# Side-chain changes in a minibinder against a Flavobacterium response regulator

The target is a response regulator from Flavobacterium sp.

Target sequence: MEAKTTCVVLIEDDQAMNYFHQRLFEKQNFADSVLSFTNAAAALNEIQKLKNIKKLSIFLDLNMPQMNGWQFIEALASLKLEQDLQLQLFVLSSSVNPNDLLKAKQIPEITDYLTKPLSIEMLNTINTKHS

Starting binder sequence: MKKKTAEEVIEEIVKIAKRAEREDKRGKGVSPEIEQELVDIVAEARRENKDDDFVHAIFQQLQKHRKYFSDKLYHKLVKKLVSAL

Co-folded model of the target and the binder:
């Protein structure tokens, strides 16, 4: 049995939110590594460099003023990632927006739509629902 | 029993944040004494309650009242709240 390598990528322009989420993921041992970015282009650049990762879980904030989160999703879909990589994309928002929820459900690359800040209960639900 | 609830902590923080906003609107900025008072409240509450649900509840309220905090103060408060996670 080979060890699995799992990675969480946080994409959020609010540094405090990134700090809170990174500590939350680390405390829960949710993944082998946690990377955070305040810039979506930097995140894409680093994601395409990942090697020997079996599962990548991306948590993307839709409320970034400098980036259209929908454009990130298109760019991500264009990356040439390892074929055996399990990719999960979670989209975060400060509040439930029915129009964004409906749009997210129509996009097959999106695994789930969640509110921020994330909680331990939400992480447990993710593990149960999307492992 | 001296352990504050998340609601009591939030009520204190909001009162002080509103005072800080009034001072900021008068062009004085937030005084170092007010910043330190807020940091002390968060630090004390975290020392008394290590439950992660408590941390989440406080952080959620900080987000709801975000407009009362400068970026500098907000980040300082968050770091104190989660430093023991």

All structures and binding effects described here are computed rather than measured.

## Val55Asn

Relative to the starting design, Val55Asn gives a poorer predicted binder and is dropped. Both side chains, in helix 3, only graze target Phe20, so the contacts do not explain the loss.

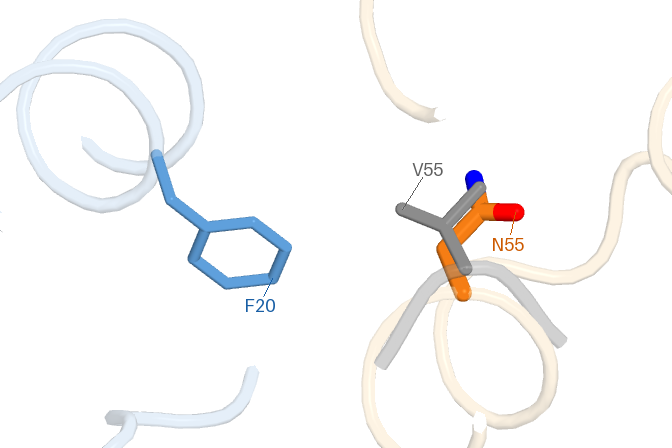
Val55Asn beside target Phe20, with the old side chain gray, the new one orange and target residues blue. Each close-up shows one of several predicted models, with close polar atoms joined by dashes; the text follows the consensus of the predictions, so the two can differ.

## Tyr74Leu + Ser83Tyr

Swapped into the starting design, Tyr74Leu + Ser83Tyr impairs predicted binding and is discarded. Beforehand, Tyr74 in helix 4 rests on target Ala16, while the loop residue Ser83 has no stable contact. The variant cannot be placed reliably on the target, and neither change can be blamed individually.

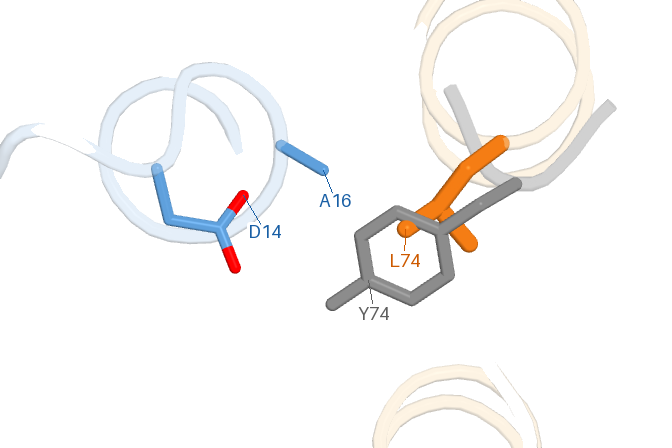
Tyr74Leu with target Asp14 and Ala16.

## His75Leu

In the His75Leu variant, predicted recognition of the target is better, and it becomes the current lead. Leucine keeps this helix 4 position against target Gln15 and Ala16 but gives up histidine's hydrogen bond to the Ala16 backbone. Nonpolar packing appears to be worth more here than that bond.

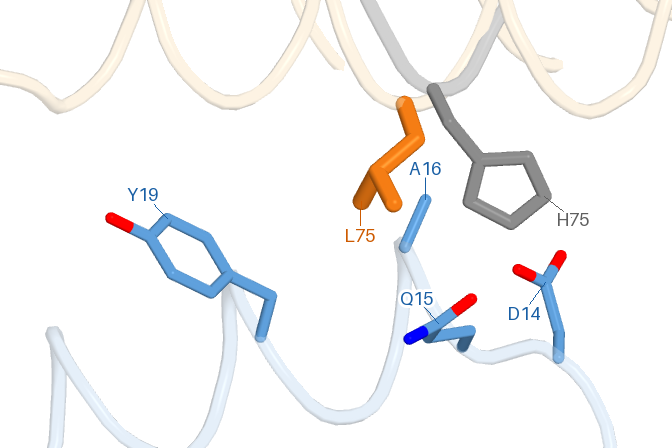
His75Leu with target Asp14, Gln15, Ala16 and Tyr19.

## Tyr74Ala

The predicted outcome for Tyr74Ala is a large gain of affinity, and the change is carried forward. Alanine scarcely reaches target Ala16, on which the tyrosine lay. Binder Gln63 gains a hydrogen bond to target Asp14, Val78 meets target Tyr19, and Leu75 leaves Ala16. Removing the bulky ring may let the helices settle more favorably.

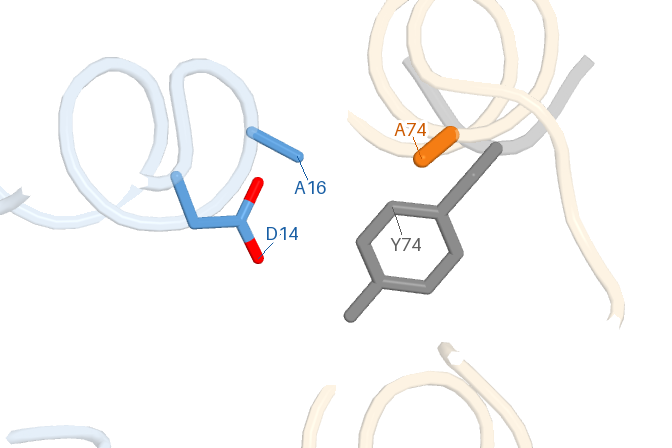
Tyr74Ala with target Asp14 and Ala16.

## Leu75Lys

Relative to the current lead, Leu75Lys is expected to weaken binding, so leucine stays. Leu75 now packs against target Tyr19, whereas lysine only brushes Gln15, Ala16 and Tyr19. A flexible, charged side chain is probably a poor substitute for a hydrophobic one beside this ring.

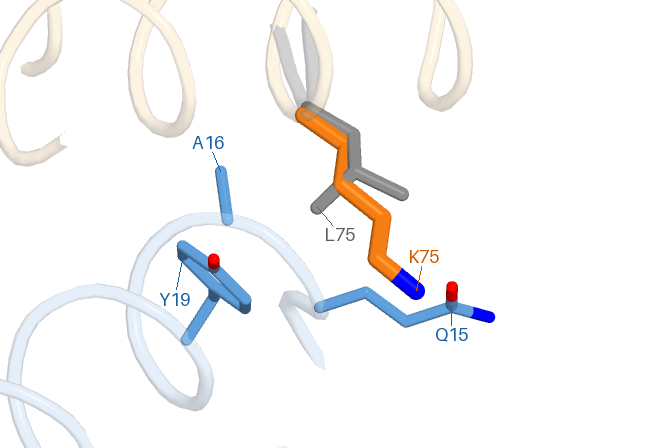
Leu75Lys with target Gln15, Ala16 and Tyr19.

## Leu38Ala + Leu85Trp

Introduced together, Leu38Ala + Leu85Trp boosts predicted binding, and both changes join the lead. Position 38, in helix 2, has no persistent target contact with either residue. The terminal Leu85 also lacks one in the preceding lead, but tryptophan spreads over target Phe20, Arg23, Leu24 and Lys27, and its backbone hydrogen-bonds to Arg23.

Meanwhile, binder His56 loses target Pro117, Gln63 loses its bond to target Asp14, and Asp53 approaches the like-charged target Glu121. The broad indole ring is a plausible source of the gain, although this variant cannot separate the changes.

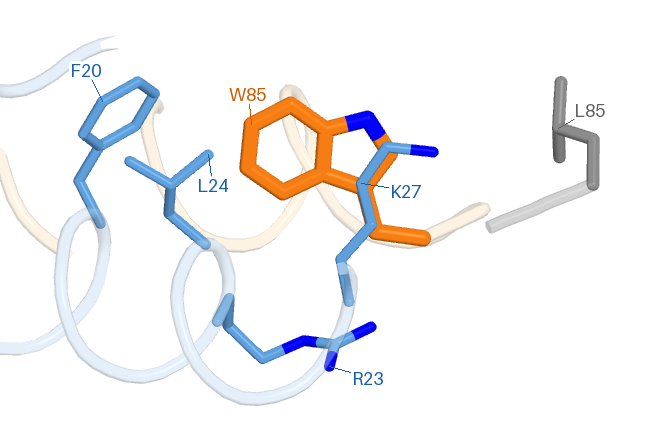
Leu85Trp with target Phe20, Arg23, Leu24 and Lys27, the old binder laid onto the new pose.

## Ala74Gln

In the Ala74Gln variant, predicted recognition is intact but no better, so alanine remains. Glutamine and the neighboring Leu75 both pack on target Ala16, while binder Gln60 leaves target Pro117. Position 74 evidently need not be tiny, which suggests that tyrosine's drawback is its rigid bulk.

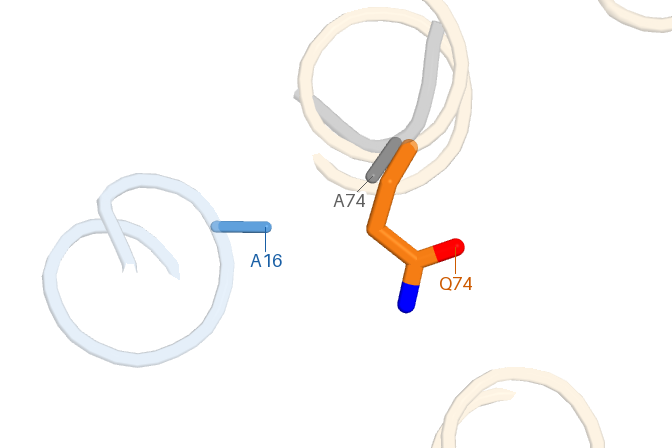
Ala74Gln with target Ala16.

## Val78Ala

For Val78Ala, the prediction is essentially no change in affinity, and valine is kept. This helix 4 position trades contact with target Phe20 for Ala16, and binder His56 regains a hydrogen bond to the target Pro117 backbone. Either small nonpolar residue seems adequate.

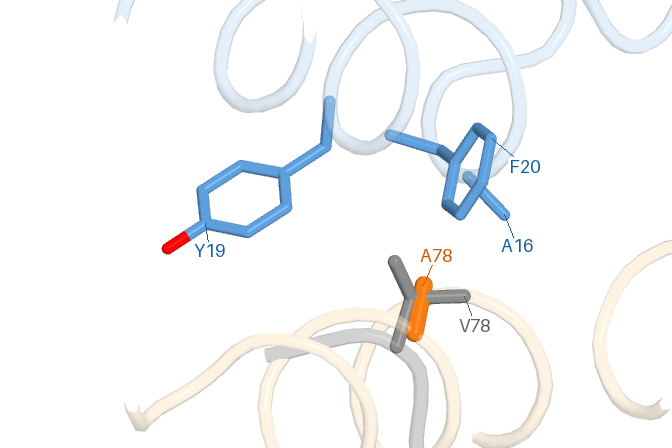
Val78Ala with target Ala16, Tyr19 and Phe20.

## Val55Ile

Relative to the current lead, Val55Ile gives an equivalent predicted binder and is not adopted. Despite its extra carbon, isoleucine still only skims target Phe20. Its tolerance, unlike that of asparagine, may reflect a need for hydrophobic packing within the binder.

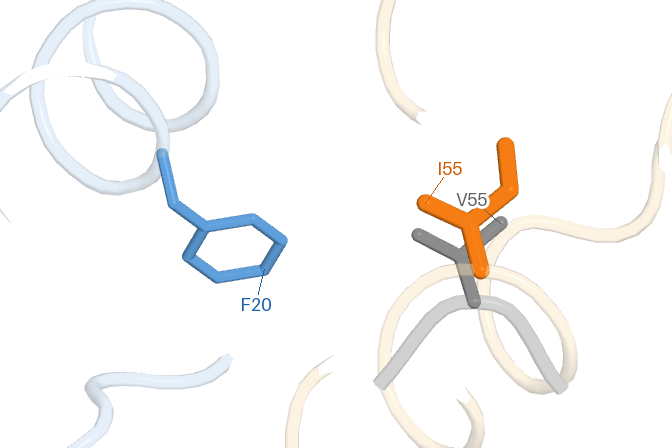
Val55Ile with target Phe20.

## Asp53Ser

Swapped into the current lead, Asp53Ser hardly alters predicted binding, so aspartate stays. Serine removes the helix 3 negative charge near target Glu121 and forms no lasting contact of its own. The apparent repulsion therefore seems to cost little.

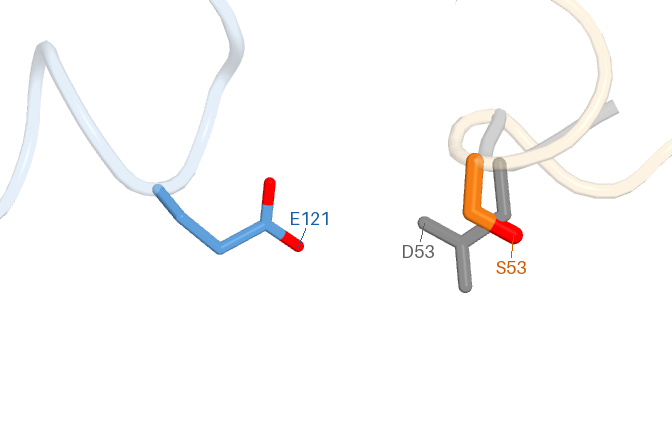
Asp53Ser with target Glu121.

## Phe59Met + Leu75Ile

In the Phe59Met + Leu75Ile variant, recognition is predicted to be preserved, and the lead stands. Methionine, in helix 3, covers the same target residues as phenylalanine: Met17, Phe20 and Pro117. Position 75 moves from target Tyr19 to Gln15 and Ala16. Both replacements are hydrophobic, which may explain why the pair is tolerated.

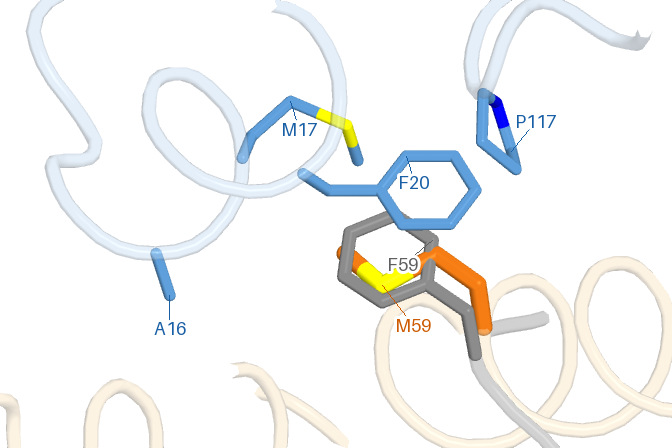
Phe59Met with target Ala16, Met17, Phe20 and Pro117.

## Phe59Tyr

The predicted outcome for Phe59Tyr is a large loss of affinity, and it is rejected. Tyrosine retains target Phe20 and Pro117 but loses Met17, and the binder shifts. Its His56 comes off target Phe20 and its Gln60 off Pro117. The added hydroxyl probably finds neither room nor a polar partner in this hydrophobic patch.

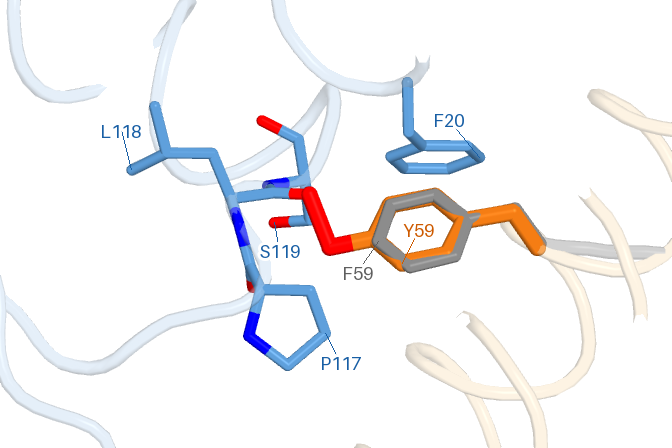
Phe59Tyr with target Phe20, Pro117, Leu118 and Ser119, the old binder laid onto the new pose.

## Asp52Gln + Arg66Lys

Against the current lead, Asp52Gln + Arg66Lys yields a comparable predicted binder, and neither helix 3 change is retained. Glutamine replaces the salt bridge to target Lys27 with simple packing and still touches target Ile120. Lysine preserves arginine's salt bridge to target Asp14. The Lys27 bridge thus looks dispensable, at least in this combination.

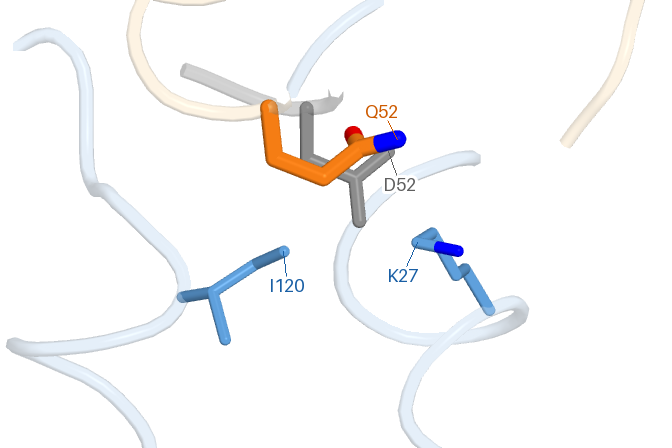
Asp52Gln with target Lys27 and Ile120.

## Val82Asp

Placed in the current lead, Val82Asp severely impairs predicted binding and is discarded. Valine, in helix 4, lies against target Tyr19, Phe20 and Arg23. Aspartate adds a hydrogen bond to Tyr19 and a salt bridge to Arg23 but abandons Phe20. Binder Asp52 also loses its bridge to target Lys27, and Trp85 its backbone bond to Arg23. The new polar contacts probably cannot repay the cost of placing a charge among aromatic rings.

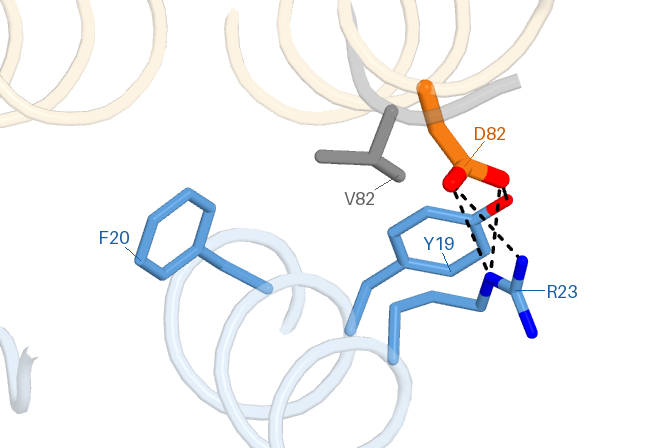
Val82Asp with target Tyr19, Phe20 and Arg23.

## Trp85Phe

In the Trp85Phe variant, predicted recognition is far poorer, so tryptophan remains. Phenylalanine keeps no stable hold on target Phe20, Arg23, Leu24 or Lys27, and the binder moves. Aromatic character alone seems insufficient to span this surface, which supports a role for tryptophan in the earlier paired gain.

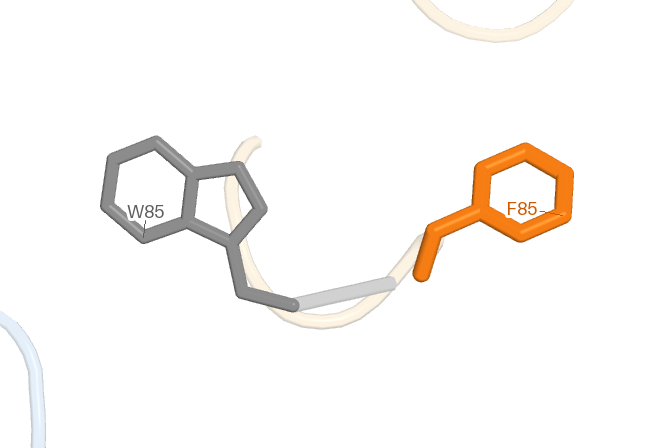
Trp85Phe, with the old binder laid onto the new pose and no target residue near enough to draw.

## Arg66Lys

Arg66Lys alone is predicted to leave affinity about the same, and the lead keeps arginine. Both residues form a salt bridge with target Asp14, so either positive side chain appears to serve.

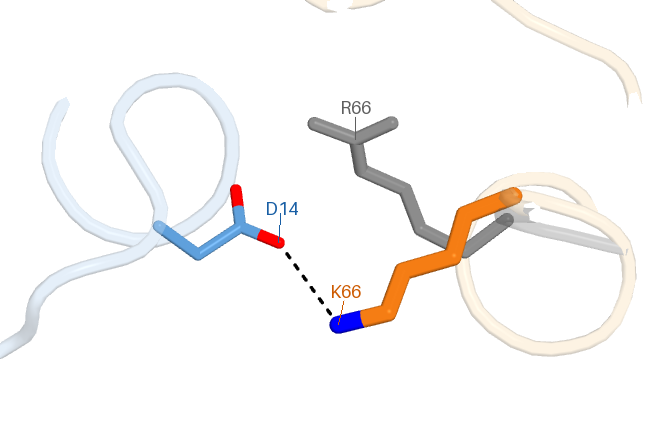
Arg66Lys with target Asp14.

## Gln61Asn + Val82Thr

Relative to the current lead, Gln61Asn + Val82Thr makes an equivalent predicted binder and is not carried forward. Position 61, in helix 3, stays free of steady target contacts. Threonine loses target Tyr19 but keeps Phe20 and Arg23, while binder Val78 picks up Tyr19. Being uncharged and shaped like valine, threonine may fit where aspartate does not.

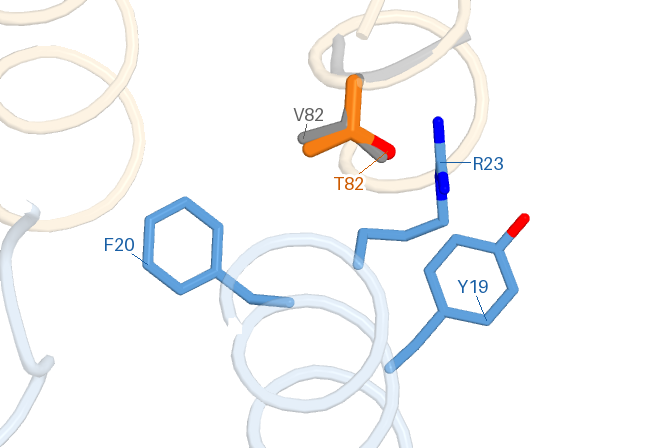
Val82Thr with target Tyr19, Phe20 and Arg23.

## Val82His

Swapped into the current lead, Val82His reduces predicted binding, and valine stays. Histidine touches target Tyr19, Phe20 and Arg23 just as valine does, but binder Trp85 loses both its packing on Phe20 and its backbone bond to Arg23. The larger ring may crowd the tryptophan.

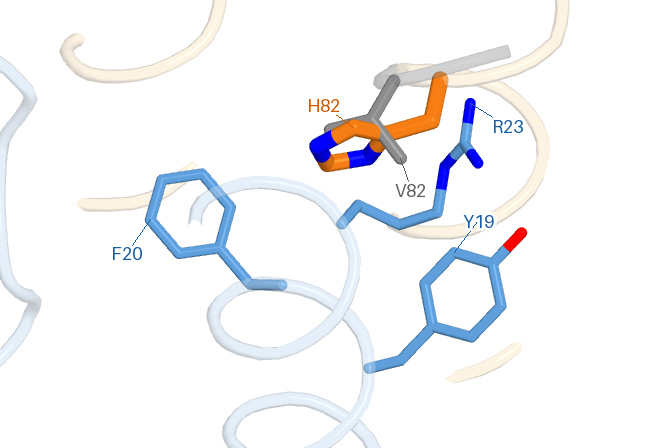
Val82His with target Tyr19, Phe20 and Arg23.

## The final design

The best design combines Leu38Ala + Tyr74Ala + His75Leu + Leu85Trp. It is predicted to bind far better than the starting design, with a confidently modelled interface.

Final binder sequence: MKKKTAEEVIEEIVKIAKRAEREDKRGKGVSPEIEQEAVDIVAEARRENKDDDFVHAIFQQLQKHRKYFSDKLALKLVKKLVSAW

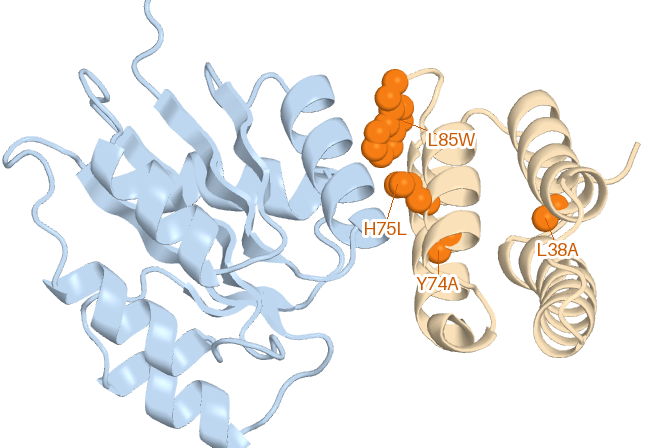
The final complex, with the target pale blue, the binder pale orange and side chains that differ from the start as orange spheres.

## What the target wants from a binder

The predictions favor hydrophobic coverage of target Phe20 and its neighbors, chiefly through binder positions 59, 75, 82 and 85. Position 59 suits phenylalanine against target Met17, Phe20 and Pro117. Position 75 suits leucine beside target Tyr19, and methionine at 59 with isoleucine at 75 is tolerated as a pair. Position 82 needs a compact, uncharged residue such as valine. Position 85 favors tryptophan across target Phe20, Arg23, Leu24 and Lys27.

Around this core, the predictions accept alanine or glutamine at binder position 74, valine or alanine at 78, and valine or isoleucine at 55. Binder His56 hydrogen-bonds to the target Leu118 backbone, though its importance is untested. Peripheral charges seem forgiving: either arginine or lysine at 66 pairs with target Asp14, and removing the charge at 52 or 53 makes little difference in the variants tried.

The residues to avoid, by these predictions, are asparagine at binder position 55, tyrosine at 59 or 74, histidine or lysine at 75, aspartate or histidine at 82, and phenylalanine at 85. Added polar contacts do not appear to compensate for disturbing the hydrophobic fit.